# How a Nanobody Recognizes Avd: A Study in Side Chains

The target is the bacterial diversity-generating retroelement protein Avd.

Target sequence (residues numbered sequentially along each chain): MSSTYGSLKIQQKWEDMTVYAYVALRQMPKSERFTLGAEIRSKLWSGFQLIIKANASRNKMPFLFEIDVEIKTLLALTRVAYGMKIIPFKQYEHLSVLLVELGKMLGGWMKYGRS

Starting nanobody, the first working design: QVQLVESGGGSAQPGGSLRLSCAVSGSISGILGVGWFRQAPGKQRELVARISKFGILINYADSVKGRFTISRDNGWNTVYLQSNSLKPEDSAVYYCNVDKLLRSTREVLEYWGQGTQVTVSS

Every structure and binding effect described here was computed, not measured, and however plausible, remains a prediction.

## 1. Lys53Arg and Glu107Arg

Two substitutions were made together. In CDR2, binder Lys53 lay against target Val97 and formed a salt bridge with target Glu101. In CDR3, binder Glu107 had no lasting contact with the target. The new design was predicted to bind about as well as the working design, which was kept unchanged. Arg53 still met Val97, but its salt bridge was absent from the model, and Arg107 found no steady partner. The near-tie may reflect how mild the change was at position 53, where a positive charge was retained.

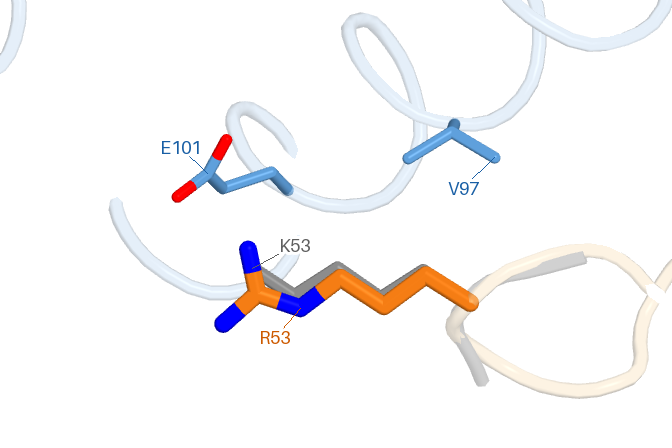
Binder substitution Lys53Arg, with the old side chain in gray, the new one in orange, and target residues Val97 and Glu101 in blue. Each close-up shows one of several predicted models, with close polar atoms joined by dashes; a bond that most other predictions lack is treated as absent in the text.

## 2. Leu32Tyr and Asn59Asp

Binder Leu32, in CDR1, nestled among target His94, Val97 and Leu98. Binder Asn59, in CDR2, rested on target Phe89. With both replaced, the design was predicted to bind far more weakly, and the working design stayed as it was. The model offered no reliable placement for either new side chain. Tyrosine is larger and more polar than leucine, which may suit the surroundings of Val97 and Leu98 poorly, but the added negative charge at position 59 could also have contributed.

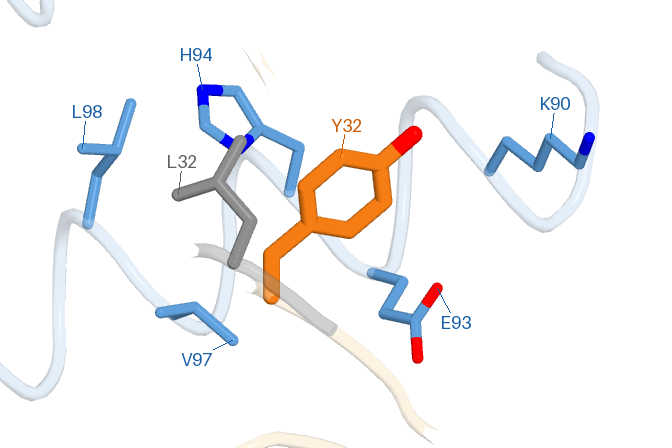
Binder substitution Leu32Tyr, shown with target residues Lys90, Glu93, His94, Val97 and Leu98.

## 3. Leu101Ile and Arg106Gln

Both positions are in CDR3. Binder Leu101 made only slight contact with target Leu98, while binder Arg106 formed salt bridges with target Glu15 and Asp16 and lay against Val19. This design was much less likely to bind, by the model, and was not carried forward. Neither replacement could be positioned with confidence. Glutamine cannot form the salt bridges of arginine, but the contacts alone do not show whether that loss, the reshaped side chain at 101, or both lay behind the result.

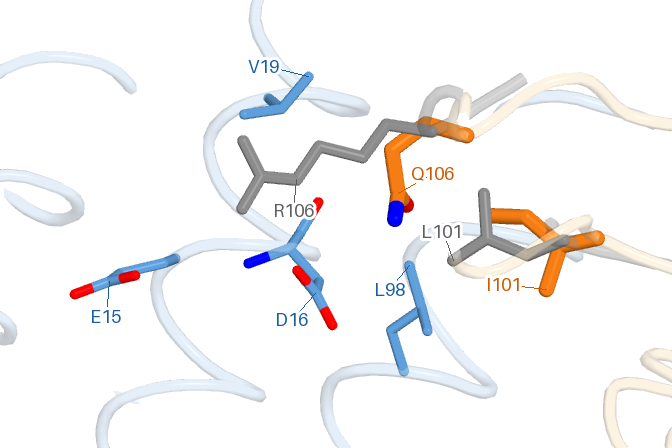
Binder substitutions Arg106Gln and Leu101Ile, shown with target residues Glu15, Asp16, Val19 and Leu98.

## 4. Gly33Phe and Phe54Leu

Binder Gly33, in CDR1, just reached target Glu93. Binder Phe54, in CDR2, had much broader contact, covering target Val97, Val100, Glu101 and Lys104. The paired substitutions came out behind in the prediction, by a clear but not extreme margin, so the working design was retained. No dependable pose emerged for the variant. Leucine is smaller than phenylalanine and lacks its aromatic ring, so it may have covered this patch less fully; the bulk added at position 33 is an equally open explanation.

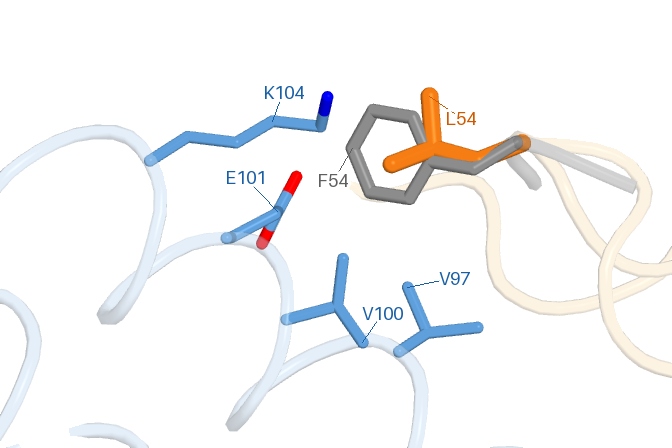
Binder substitution Phe54Leu, laid onto the earlier design's pose, with target residues Val97, Val100, Glu101 and Lys104.

## 5. Leu32Pro and Asn97Ser

Leu32 of the binder was again replaced, removing the side chain that met target His94, Val97 and Leu98. The accompanying substitution was in CDR3, where binder Asn97 had only a marginal contact with target Lys90. Predicted binding fell sharply, and neither change was kept. The new contacts could not be modelled reliably. Proline is more compact and rigid than leucine, so it may have filled the space beside Val97 and Leu98 poorly, though the pair does not isolate its effect.

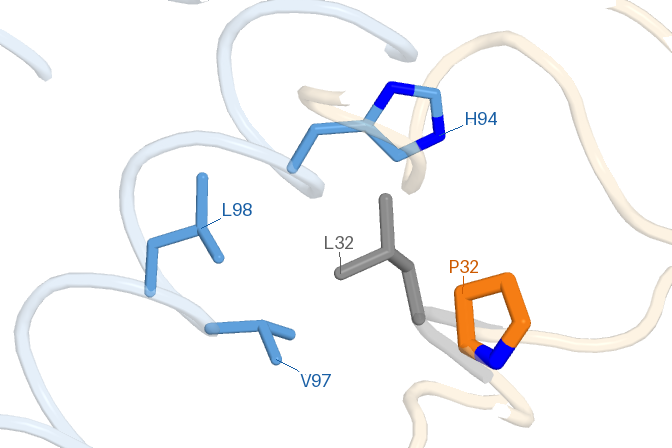
Binder substitution Leu32Pro, laid onto the earlier design's pose, with target residues His94, Val97 and Leu98.

## 6. Leu32Thr and Arg50Lys

This design combined a third replacement of binder Leu32, the neighbor of target His94, Val97 and Leu98, with a change at binder Arg50 in CDR2. Arg50 formed a salt bridge with target Glu93, although target Lys90, of like charge, was also close. The design was predicted to bind far more weakly than the working design, which remained in place. Its interface was not resolved with confidence. Threonine is smaller and more polar than leucine, a plausible handicap beside Val97 and Leu98. Lysine preserved the positive charge at position 50, so charge alone gives no reason to blame that substitution.

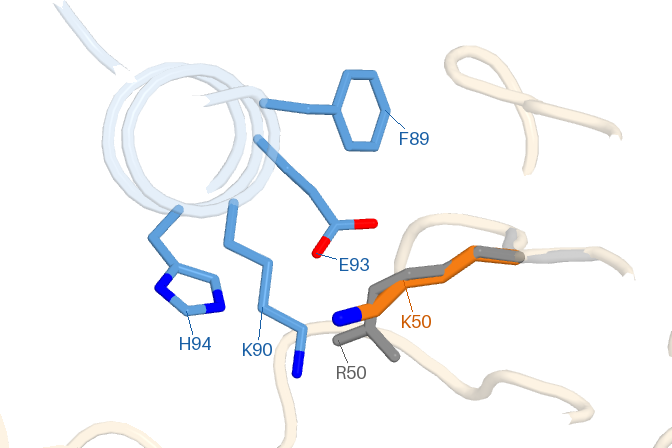
Binder substitution Arg50Lys, laid onto the earlier design's pose, with target residues Phe89, Lys90, Glu93 and His94.

## 7. Leu57Glu

Here a single CDR2 residue changed. Binder Leu57 had lain against target Tyr92 and Glu93. With glutamate in its place, the design was less likely to bind, by the model, and leucine was retained. The position of Glu57 was uncertain, but the likely difficulty is simple: a negative side chain had been introduced near the negative Glu93, in place of an uncharged, hydrophobic one.

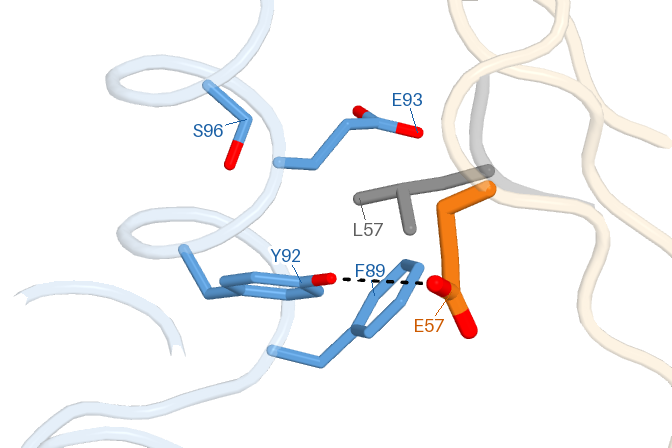
Binder substitution Leu57Glu, shown with target residues Phe89, Tyr92, Glu93 and Ser96.

## 8. Arg50Lys and Ser52Ile

Two CDR2 residues that met target Glu93 were changed together: binder Arg50, through a salt bridge, and binder Ser52, through close contact. The resulting design came out far behind in the prediction, and the working design was unaltered. No trustworthy contacts were available for Lys50 or Ile52. Isoleucine is bulkier than serine and cannot hydrogen-bond through its side chain, which may make it a poor neighbor for charged Glu93, but the separate contributions remain unknown.

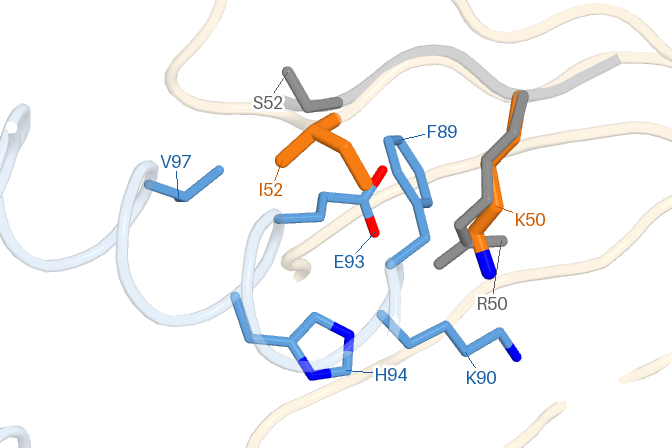
Binder substitutions Arg50Lys and Ser52Ile, laid onto the earlier design's pose, with target residues Phe89, Lys90, Glu93, His94 and Val97.

## 9. Arg50Phe and Asp99Thr

Binder Arg50 was paired with target Glu93, and binder Asp99, in CDR3, with target Lys90. Asp99 also hydrogen-bonded to target His94. Replacing both gave a design predicted to bind far more weakly, so neither substitution was adopted. The model could not settle the new side chains. Since phenylalanine and threonine are uncharged, the loss of two salt bridges offers a reasonable joint explanation, without showing which mattered more.

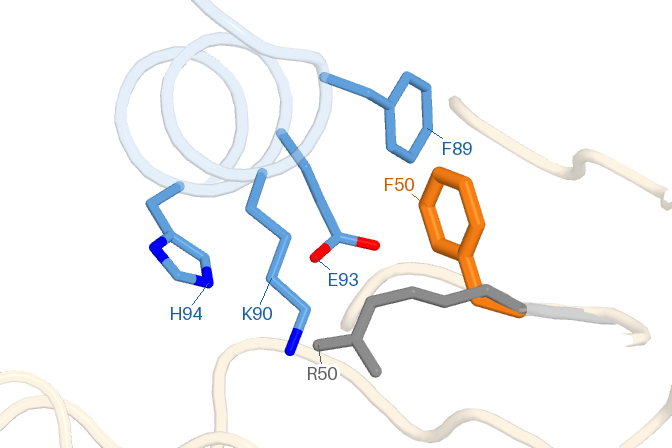
Binder substitution Arg50Phe, laid onto the earlier design's pose, with target residues Phe89, Lys90, Glu93 and His94.

## 10. Gly33Pro and Phe54Leu

Leucine again replaced binder Phe54, which spanned target Val97, Val100, Glu101 and Lys104. This time it was accompanied by proline at binder Gly33, the residue lightly touching target Glu93. The design was much less likely to bind, by the model, and the working design was kept. Its pose was too uncertain to interpret. The fourth design shared Phe54Leu but carried phenylalanine at 33 and suffered a smaller predicted loss, so proline appears the less suitable of the two there, perhaps because it restricts the backbone.

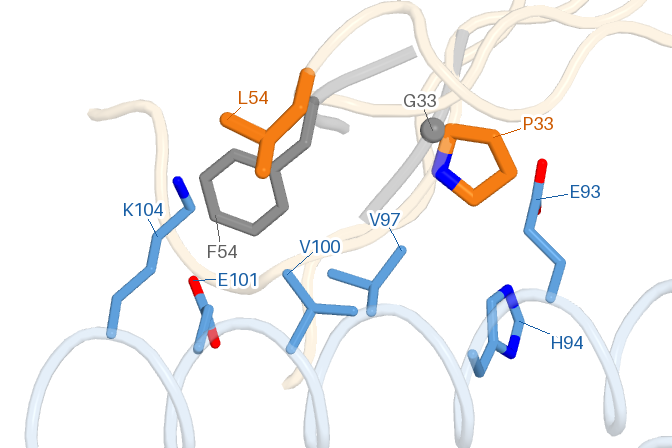
Binder substitutions Phe54Leu and Gly33Pro, laid onto the earlier design's pose, with target residues Glu93, His94, Val97, Val100, Glu101 and Lys104.

## 11. Arg106Gly

Binder Arg106, with its salt bridges to target Glu15 and Asp16 and its contact with Val19, was replaced alone. The glycine variant was predicted to bind more tightly and became the working design. Gly106 itself only grazed target Val19, Tyr20 and Val23. Elsewhere in CDR3, binder Leu101 gained contact with target Tyr20, and the backbone of binder Ser104 hydrogen-bonded to target Asp16, while Asp99 lost its packing against target His94. Removing a large side chain may have let the loop settle closer, compensating for the lost salt bridges.

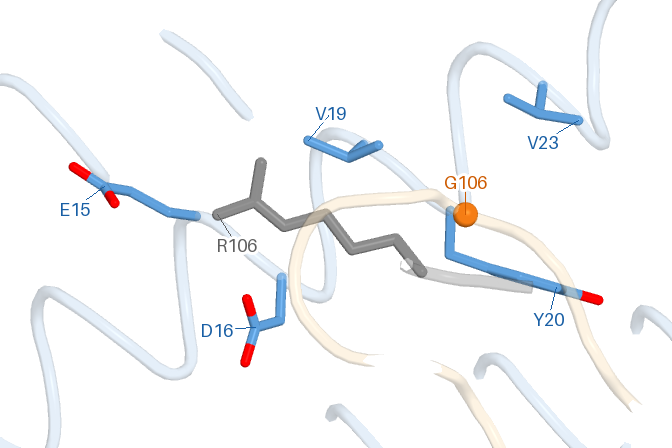
Binder substitution Arg106Gly, shown with target residues Glu15, Asp16, Val19, Tyr20 and Val23.

## 12. Ile56Arg and Arg103Thr

In the new working design, binder Ile56, in CDR2, lay against target Val97 and Val100, and binder Arg103, in CDR3, formed a salt bridge with target Asp16. Substituting both sharply reduced predicted binding, and both original residues stayed. The variant's contacts were not reliably defined. Arginine would place a charge beside two hydrophobic valines, a likely mismatch, while threonine could not maintain the salt bridge to Asp16. Either loss might have contributed.

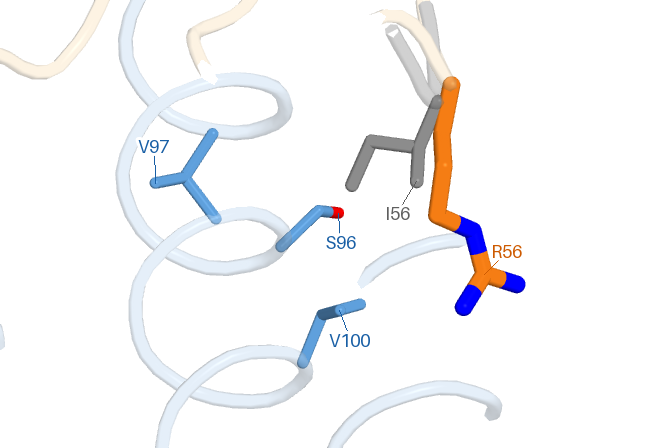
Binder substitution Ile56Arg, shown with target residues Ser96, Val97 and Val100.

## 13. Lys53Arg and Gly106Leu

Arginine was tried again at binder Lys53, which touched target Val97 and paired with Glu101. Alongside it, leucine replaced binder Gly106, then in light contact with target Val19, Tyr20 and Val23. The design came out far behind in the prediction and was set aside. Neither new side chain had a dependable position. Because Lys53Arg had accompanied almost no change in the first design, suspicion falls on the extra bulk at 106, but the differing backgrounds prevent a firm assignment.

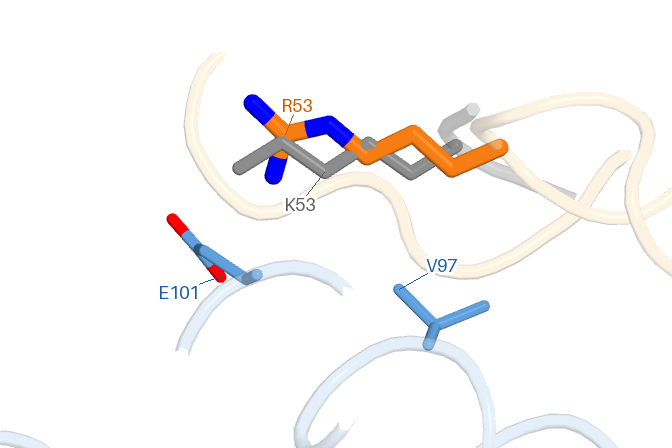
Binder substitution Lys53Arg, shown with target residues Val97 and Glu101.

## 14. Asp99Tyr and Gly106Ile

Both substitutions were in CDR3. Binder Asp99 held a salt bridge with target Lys90 and a hydrogen bond to His94; binder Gly106 lightly met target Val19, Tyr20 and Val23. Together, the replacements were predicted to weaken binding greatly, and the working design was preserved. The model did not define the new contacts. Tyrosine lacks aspartate's negative charge, and isoleucine is much larger than glycine, so either change could plausibly have disturbed this region.

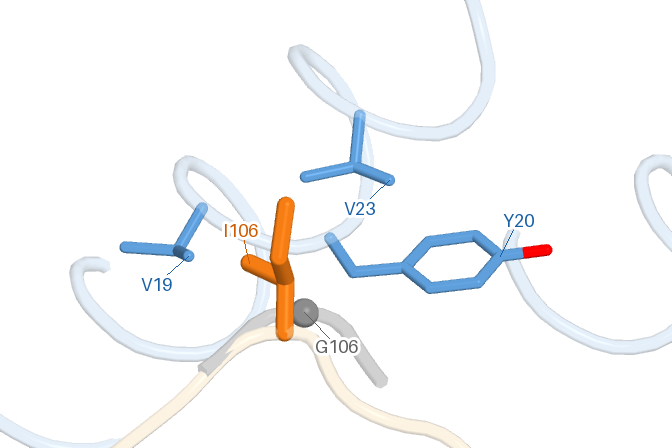
Binder substitution Gly106Ile, laid onto the earlier design's pose, with target residues Val19, Tyr20 and Val23.

## 15. Ser52Asn and Leu57Phe

These CDR2 substitutions replaced binder Ser52, beside target Glu93, and binder Leu57, which contacted target Phe89, Tyr92 and Glu93. The design was more likely to bind, by the model, and both changes entered the working design. Asn52 reached Val97 as well as Glu93, while Phe57 kept all of leucine's partners. Binder Arg103 gained contact with target Asp16, although binder Asn59 lost its contact with Phe89. A larger polar residue at 52 and an aromatic one at 57 may have improved coverage, but their effects were not separated.

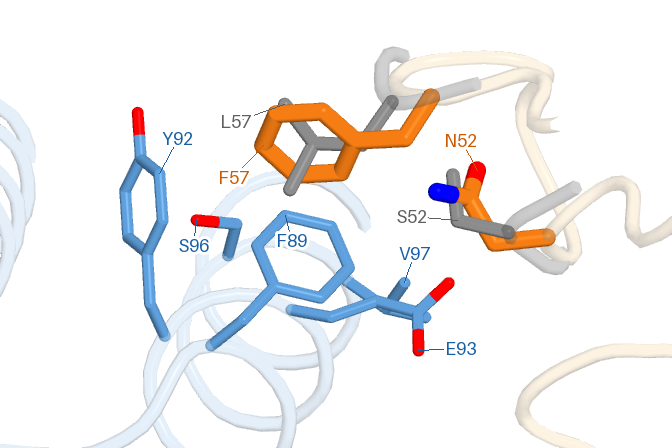
Binder substitutions Leu57Phe and Ser52Asn, shown with target residues Phe89, Tyr92, Glu93, Ser96 and Val97.

## 16. Phe54Lys

Binder Phe54, still spread across target Val97, Val100, Glu101 and Lys104, was replaced by lysine. This lone substitution was predicted to bind far more weakly, leaving phenylalanine in the working design. The placement of Lys54 was unreliable. Lysine has no aromatic ring and carries a charge, so it was probably a poor substitute beside the two valines, even with the oppositely charged Glu101 nearby.

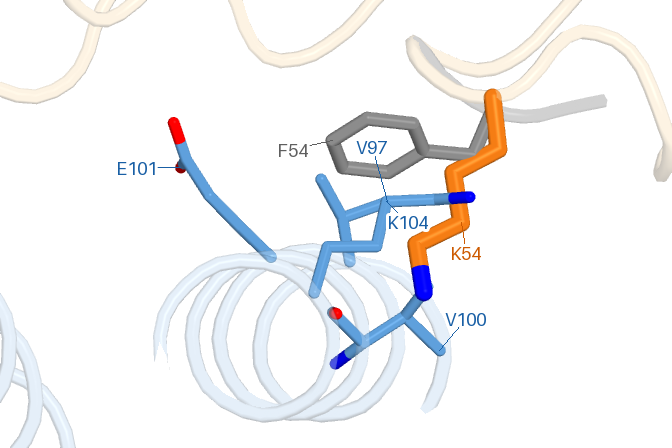
Binder substitution Phe54Lys, laid onto the earlier design's pose, with target residues Val97, Val100, Glu101 and Lys104.

## 17. Ile31Leu and Phe54Tyr

Binder Ile31, in CDR1, had no stable target contact, whereas binder Phe54 retained its broad contact with target Val97, Val100, Glu101 and Lys104. With both substituted, the design came out ahead in the prediction, and the two changes were carried forward. Tyr54 kept all four partners and added a hydrogen bond to Glu101. Leu31 made a faint contact with Val97, while binder Lys53 lost its own contact there. Tyrosine's combination of an aromatic ring and a polar hydroxyl offers a likely reason, though Leu31 may also have helped.

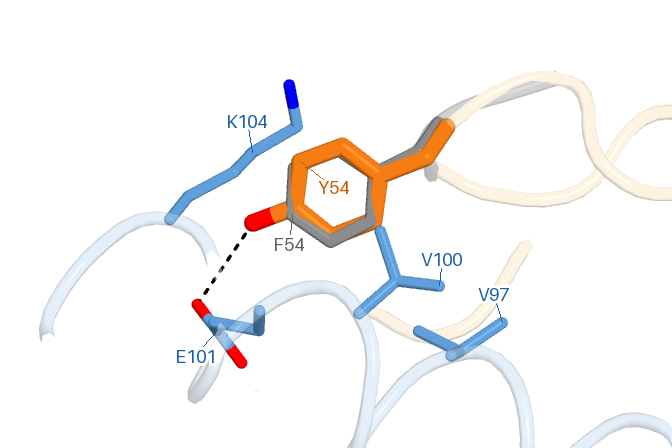
Binder substitution Phe54Tyr, shown with target residues Val97, Val100, Glu101 and Lys104.

## The final design

The last working design was also the best overall. It carried Ile31Leu, Ser52Asn, Phe54Tyr, Leu57Phe and Arg106Gly, and was predicted to bind far more tightly than the starting nanobody. Confidence in its modelled interface was moderate.

Final nanobody sequence: QVQLVESGGGSAQPGGSLRLSCAVSGSISGLLGVGWFRQAPGKQRELVARINKYGIFINYADSVKGRFTISRDNGWNTVYLQSNSLKPEDSAVYYCNVDKLLRSTGEVLEYWGQGTQVTVSS

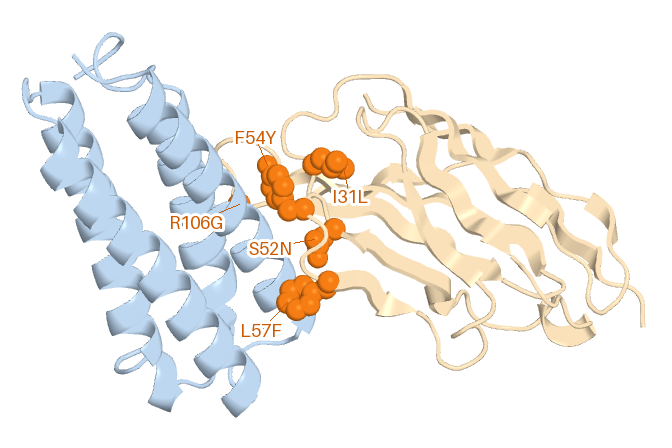
The whole final complex, with the target in pale blue, the binder in pale orange, and the side chains that differ from the start shown as orange spheres.

## What this target wants from a binder

The predictions favor a CDR2 that covers the target's Phe89–Lys104 region with a mixture of aromatic, hydrophobic and polar side chains. Position 54 is central: an aromatic residue suits Val97 and Val100, and tyrosine can also hydrogen-bond to Glu101. Lysine fared poorly there on its own; leucine did so only in pairs. Position 57 favors a hydrophobic residue, with phenylalanine promising but tested alongside Asn52. Glutamate at 57 is best avoided near Glu93. Isoleucine at 56 suits the valines, and arginine there is a doubtful choice, though tested only in a pair.

In CDR1, leucine at 32 is the safest choice beside Val97 and Leu98. Tyrosine, proline and threonine all accompanied large predicted losses, but always with a second substitution. Glycine at 33 also seems prudent.

Charge should be placed selectively. Arg50 facing Glu93 and Asp99 facing Lys90 are worth keeping, although no substitution isolated either one. Even lysine at 50 appeared only in unsuccessful pairs, so matching the charge may not be enough. Lysine or arginine may serve at 53.

In CDR3, glycine at 106 is the clearest preference, since it was tested alone. Glutamine, leucine and isoleucine there all accompanied losses in pairs, so bulk at this position warrants caution. The broader lesson is that a salt bridge is not automatically worth its space: here, the predictions favored giving up Arg106's charged contacts for a smaller residue and a rearranged loop.